# Designing a minibinder against a Streptomyces STAS domain

The surface in play is a largely helical patch on a STAS domain-containing protein from Streptomyces, where hydrophobic side chains lie beside several arginines. An 83-residue minibinder covers it with its second and third helices and the loop between them.

Target sequence: MVEIRGTIDLSTVPEIQVHTDAATAPHRAEVIVDLRPVQFLDCSALGLLCRARRRAVERDGRLALVCVRPWHLRILEATGLKELFRPLATVEEALKRKH

Starting binder: PRELEKIAKKIISKAKNEAGKKEARFILSILVGGALAWDDDDIREIVEAAMRKLGRENGVSKKEAKELADELSDILIAIKAAN

Modelled complex:
């Protein structure tokens, strides 16, 4: 599981990407990205999320996204990515999907 | 900048009504604002997803949505490379 806190923007993405790359590196990884602790998220975060999902899928794994803030969901909806990520309200829901 | 303005106007013109144009402008602000932070593969993936969504909402064919996505992606990638 990857929990992200604070801010996702151009300055923080490289550090966060180290963690999401590591979590998605194993074959058949089951990765949960929890954005609930994120207070500020700009458009740069979309690339981070797409990369993580692509890495997991390429390795026969999957990525579940926990995201509840209306502004974050609005950005996903506007770009058509909400259908791709199908964000969940809680980690508990994401854990149910992993089986 | 002129190429970006031209493609942006083309994309906005595909909207059925003023609400669709407002949504298209919002989508474009996200894509333009984020592209400098994304690698080329992410630019293409996100732009294609956005143009397909816009197309579904405004009666634009999958083919035309893909053409718009490719054109916008090419321009954004070129702008990123120049910066």
């Amino acid at each position: 599981m990857v929990e992200i806190r604070g801010t996702i923007d151009l300055s923080t993405v490289p550090e966060i990407q180290v963690h999401t790359d590591a979590a998605t590196a194993p074959h058949r990884a089951e990765v949960i990205v929890d954005l609930r602790p994120v207070q500020f998220l700009d458009c740069s975060a979309l690339g981070l999320l797409c990369r993580a999902r692509r890495r997991a899928v390429e390795r026969d794994g999957r990525l579940a996204l926990v995201c509840v803030r209306p502004w974050h969901l609005r950005i996903l909806e506007a770009t058509g990515l909400k259908e791709l990520f199908r964000p969940l309200a809680t980690v508990e829901e994401a854990l149910k999907r992993k089986h | 900048p002129r190429e970006l303005e031209k493609i942006a106007k083309k994309i906005i013109s595909k909207a059925k009504n003023e609400a669709g144009k407002k949504e298209a402008r919002f989508i474009l602000s996200i894509l333009v604002g984020g592209a400098l932070a994304w690698d080329d593969d992410d630019i293409r993936e996100i732009v294609e997803a956005a143009m397909r969504k816009l197309g579904r909402e405004n009666g634009v064919s999958k083919k035309e949505a893909k053409e718009l996505a490719d054109e916008l992606s090419d321009i954004l990638i070129a702008i990123k490379a120049a910066n």

Every structure and binding effect here is a computational prediction, not a laboratory measurement. Each round mutates the incumbent, the best design so far, and is judged against it. Mutations are always in the binder.

## Round 1

Q: What does I30L do in helix 2?

A: Predicted affinity is about the same. Leucine rests against the target's C43 and T79 just as isoleucine does, so these similarly sized hydrophobes seem interchangeable here. The starting design remains the incumbent.

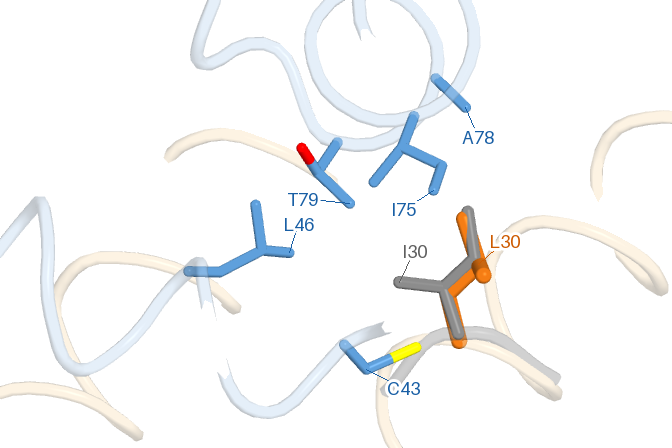
I30L near target C43, I75 and T79, with the old side chain in gray, the new one in orange and target residues in blue. These views use one predicted model apiece and draw its polar contacts as dashes; the text follows the consensus of the predictions, so the two can differ.

## Round 2

Q: How do E23A and A37K fare together?

A: Predicted affinity is far lower, and the complex cannot be modelled reliably. In the incumbent, E23 forms a salt bridge with target R74 and A37 sits against target S44. Removing the acid or crowding the alanine's spot with lysine could each be responsible.

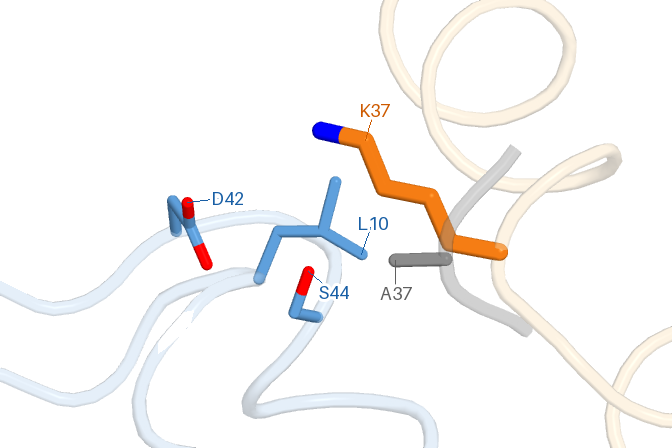
A37K beside target L10, D42 and S44.

## Round 3

Q: What follows from F26L in helix 2?

A: The result is lower predicted affinity. Phenylalanine lies against the target's W71, R74 and A78, whereas leucine only grazes the latter two. The broad ring probably covers this surface better, and a new contact between binder K53 and target E77 does not compensate.

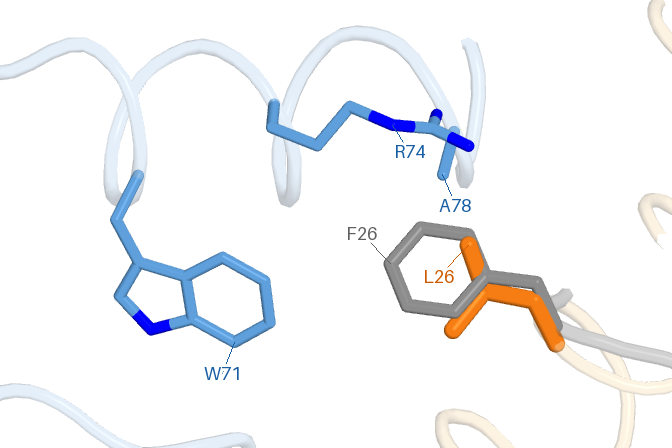
F26L with target W71, R74 and A78.

## Round 4

Q: What about D41E with A49S, both in helix 3?

A: Predicted affinity is higher, making this the incumbent. D41 hardly reaches target R54, but the longer glutamate lies against it and forms a salt bridge, despite nearing the like-charged target E58. Serine turns alanine's faint touch into hydrogen bonds with the backbone of target T79 and G80. Binder W38 also gains a hydrogen bond to the target's S44 backbone. Either mutation, or both, may supply the gain.

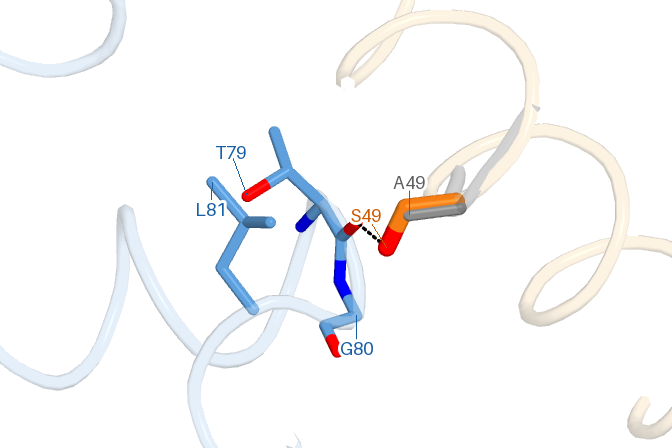
A49S beside target T79, G80 and L81.

## Round 5

Q: How does the binder respond to A50V and S73A?

A: Its predicted affinity is lower. Valine keeps alanine's packing and backbone hydrogen bond with target T79, while position 73, in helix 4, has no lasting target contact either way. Elsewhere, binder I30 loses target I75, binder I46 loses target L81, and W38 loses its new hydrogen bond. Valine's bulk may shift the fit, though S73A could contribute.

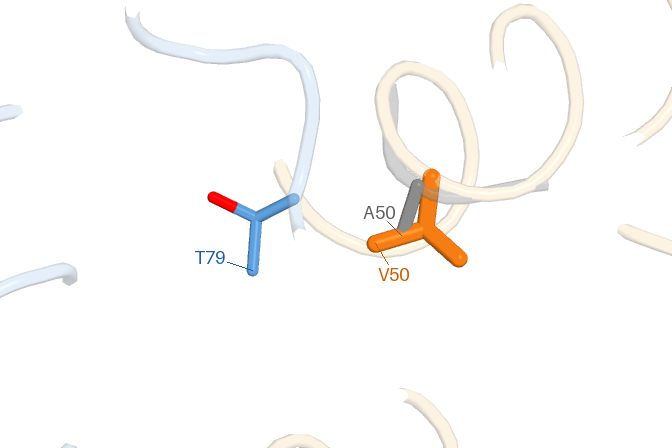
A50V next to target T79.

## Round 6

Q: What happens with I46T in helix 3?

A: Predicted affinity ends up far lower, with no dependable placement of the binder. The isoleucine nestles among target L46, C50 and L81. Threonine is smaller and polar, probably a poor match for that greasy patch.

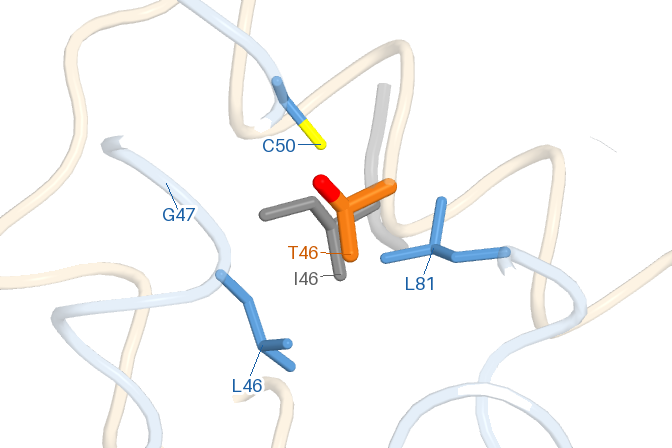
I46T among target L46, G47, C50 and L81.

## Round 7

Q: Where do E41Y and I46M take the design?

A: To far lower predicted affinity. Tyrosine still touches target R54 but cannot form a salt bridge, while methionine keeps isoleucine's partners. Binder W38 comes away from target S44, and binder D39 loses its salt bridge to target R51. The lost charge and methionine's different shape are both plausible causes.

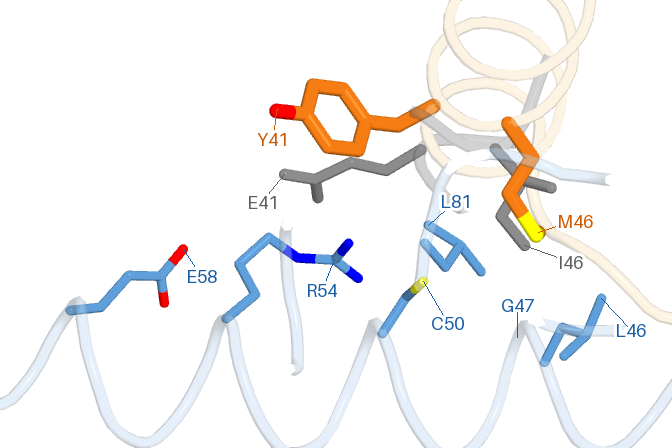
I46M and E41Y with target L46, C50, R54, E58 and L81.

## Round 8

Q: What comes of pairing I27Q with D42S?

A: The pair has higher predicted affinity and becomes the incumbent. In helix 2, glutamine replaces isoleucine's packing against target A78 with a hydrogen bond to its backbone. In helix 3, aspartate touches target G47 and forms a salt bridge with R54, whereas serine hydrogen-bonds to that arginine. Binder I46 also reaches target T79. With other binder acids already around R54, a neutral partner may suffice, but the credit cannot be divided.

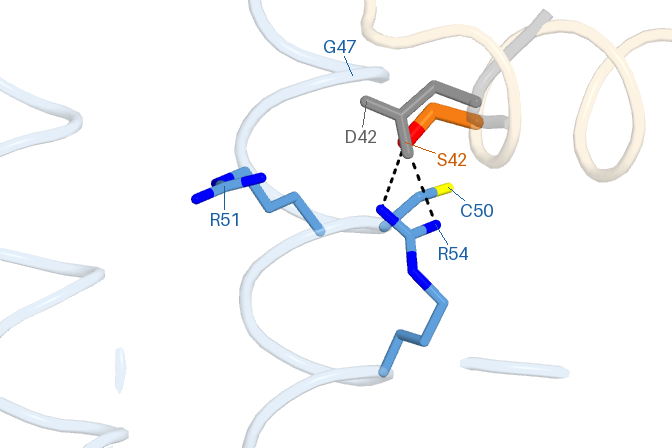
D42S near target G47, C50, R51 and R54.

## Round 9

Q: How do Q27H and E41Q compare with the incumbent?

A: They give far lower predicted affinity. Histidine keeps the hydrogen bond to target A78 and adds packing there. Glutamine lies against target R54 as glutamate does in this incumbent, and binder I30 loses target I75. Losing negative charge near the arginine may matter, but these modest contact changes do not explain so large a drop.

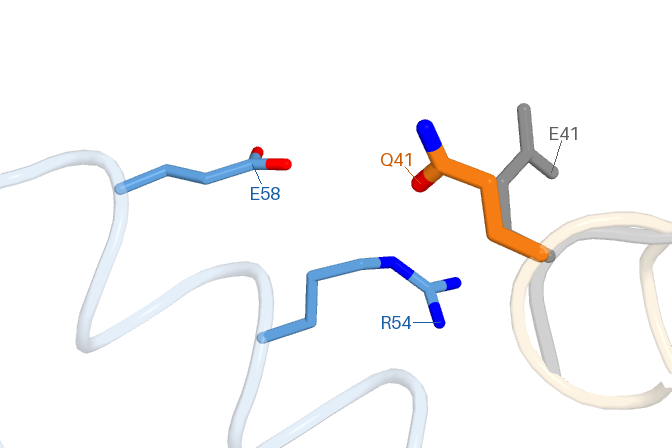
E41Q beside target R54 and E58.

## Round 10

Q: What is the effect of D39L in the loop?

A: Predicted affinity is far lower, and the binder's position becomes uncertain. The aspartate forms salt bridges with target R51 and R54. Leucine offers those arginines no charge, which suggests that D39 anchors the loop electrostatically.

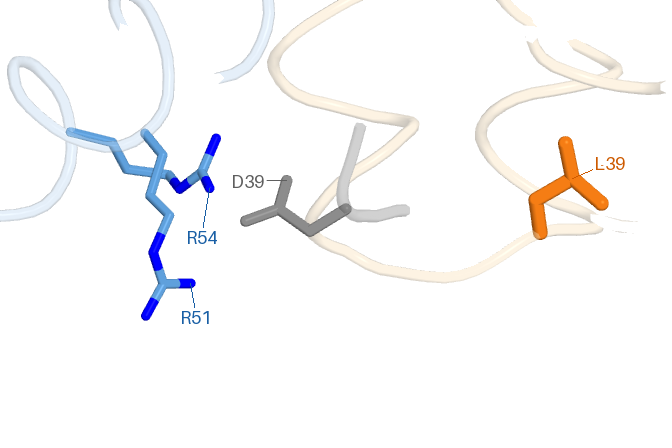
D39L, laid onto the earlier design's pose, near target R51 and R54.

## Round 11

Q: What does A50L do in helix 3?

A: It leaves predicted affinity lower. Leucine preserves the contacts with target T79, binder Q27 gains packing against target A78, and binder K53 gains a salt bridge to target E77. Yet binder I46 loses target L81, as in round 5. A larger residue at 50 may prop the helix away from the target.

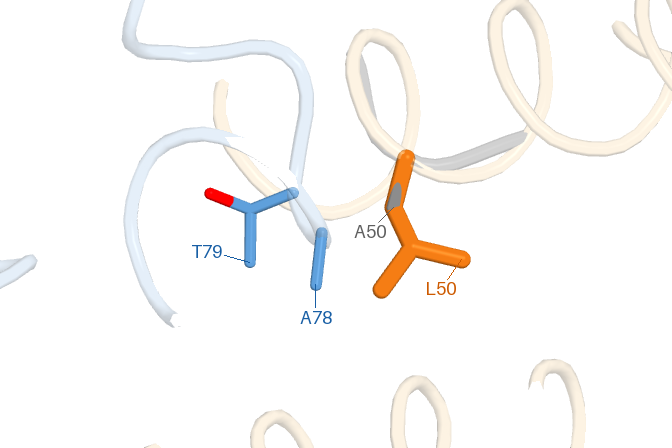
A50L beside target A78 and T79.

## Round 12

Q: And S49T, one position earlier?

A: Predicted affinity is essentially unchanged, so serine stays. Threonine gives up the hydrogen bonds to the backbone of target T79 and G80 and leans against G80 and L81 instead. Packing appears able to substitute for those bonds.

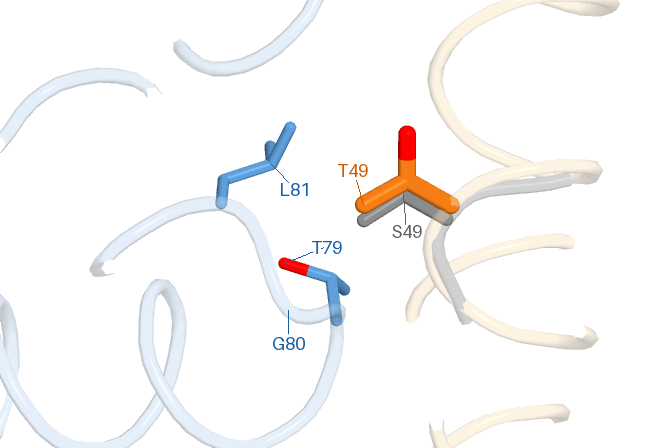
S49T with target T79, G80 and L81.

## Round 13

Q: What happens when I30R joins E41R?

A: Far lower affinity is predicted, and no trustworthy complex emerges. I30R puts a charge where isoleucine meets target C43, I75 and T79, while E41R puts a positive charge beside target R54. Either could be disruptive.

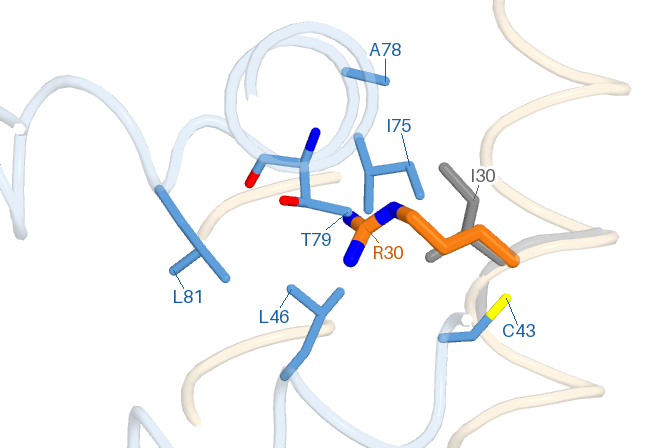
I30R, laid onto the earlier design's pose, among target C43, I75 and T79.

## Round 14

Q: How does R52K in helix 3 play out?

A: There is no appreciable change in predicted affinity. Neither side chain holds a contact with the target, and the charge is conserved. The incumbent keeps its arginine.

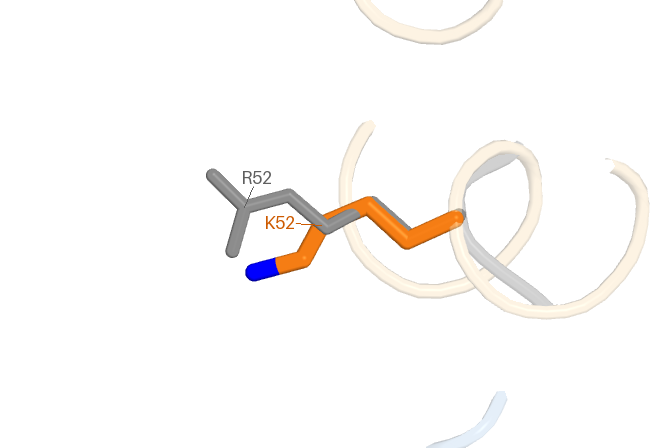
R52K, with no target residue close enough to be drawn.

## Round 15

Q: What does I30L do in the current incumbent?

A: Here predicted affinity is higher, and leucine is carried forward. Both side chains touch target C43, I75 and T79, so the contacts do not explain the gain. The same mutation was neutral in round 1, suggesting that the intervening mutations have subtly changed the fit.

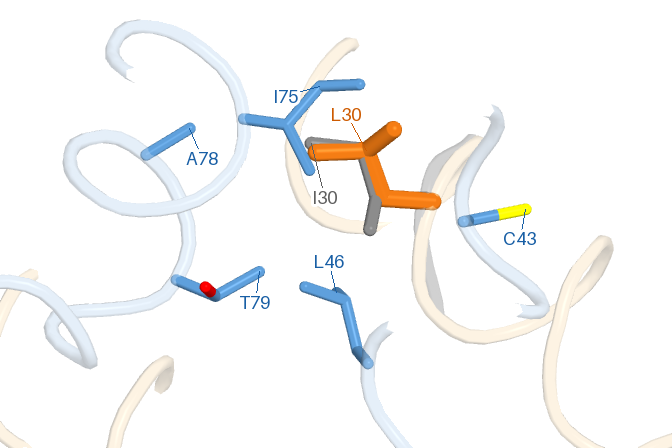
I30L with target C43, I75 and T79.

## Round 16

Q: What do E23P and I46V do together?

A: Predicted affinity comes out far lower. Proline removes the salt bridge to target R74 and may disturb helix 2. Valine reaches the same target L46, C50, T79 and L81 as isoleucine, though with less bulk. Either change could outweigh the new contacts of binder S42 with target G47 and binder K53 with target E77.

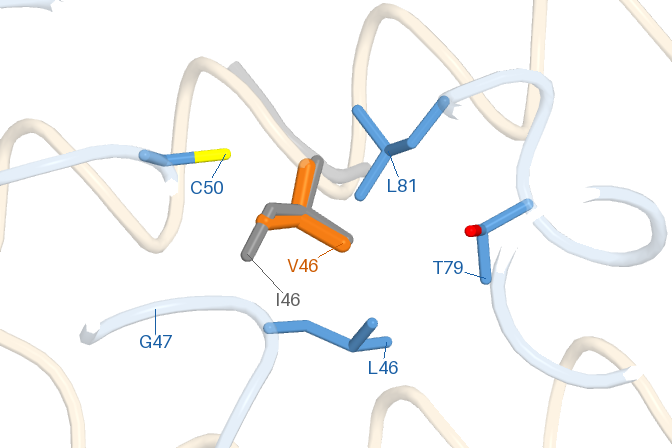
I46V among target L46, C50, T79 and L81.

## Round 17

Q: How does the combination of L30A and E45D fare?

A: Its predicted affinity is far lower, and the binding geometry is unresolved. Alanine probably leaves a gap against target C43, I75 and T79, while the shorter aspartate may struggle to keep E45's salt bridge with target R54. Their effects cannot be separated.

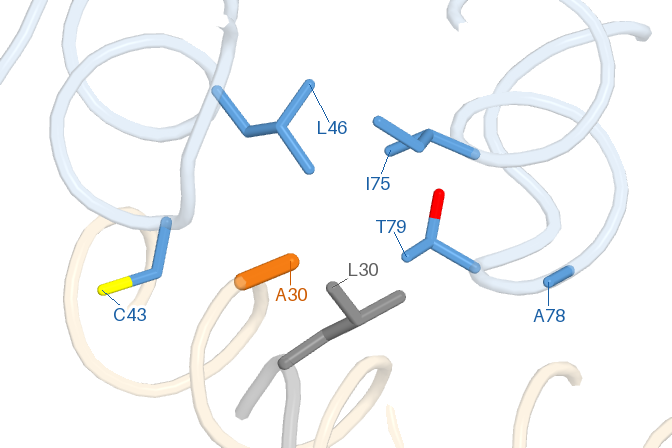
L30A near target C43, I75 and T79.

## The resulting design

The best design is the one from round 15, carrying I27Q, I30L, D41E, D42S and A49S. Its interface is modelled with confidence, and its predicted affinity is far higher than that of the start.

Final binder: PRELEKIAKKIISKAKNEAGKKEARFQLSLLVGGALAWDDESIREIVESAMRKLGRENGVSKKEAKELADELSDILIAIKAAN

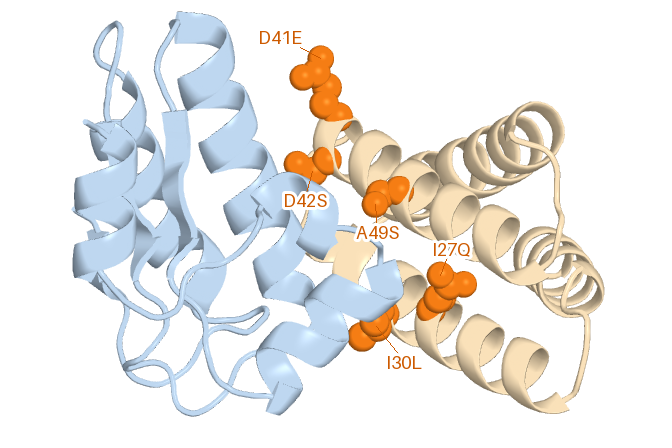
The final complex, with the target in pale blue, the binder in pale orange and side chains that differ from the start as orange spheres.

## What this target wants

The predictions favor a well-fitted hydrophobic center: binder F26 against target W71 and R74, L30 against target C43, I75 and T79, and I46 among target L46, C50 and L81. Binder W38, never mutated, covers target C43 to G47.

Around that center, they favor acids facing the target's arginines, with the clearest evidence for binder D39. Binder E23, E41 and E45 also form salt bridges, but were only changed alongside other positions. The polar Q27, S42 and S49 add hydrogen bonds, though each arrived in a pair and threonine does about as well at 49.

The single mutations argue against leucine in place of the ring at 26, the acid at 39 or the small alanine at 50, and against threonine at 46. More tentatively, the paired ones warn against charged or tiny residues at 30, lysine at 37 and giving up the acids at 23 and 41.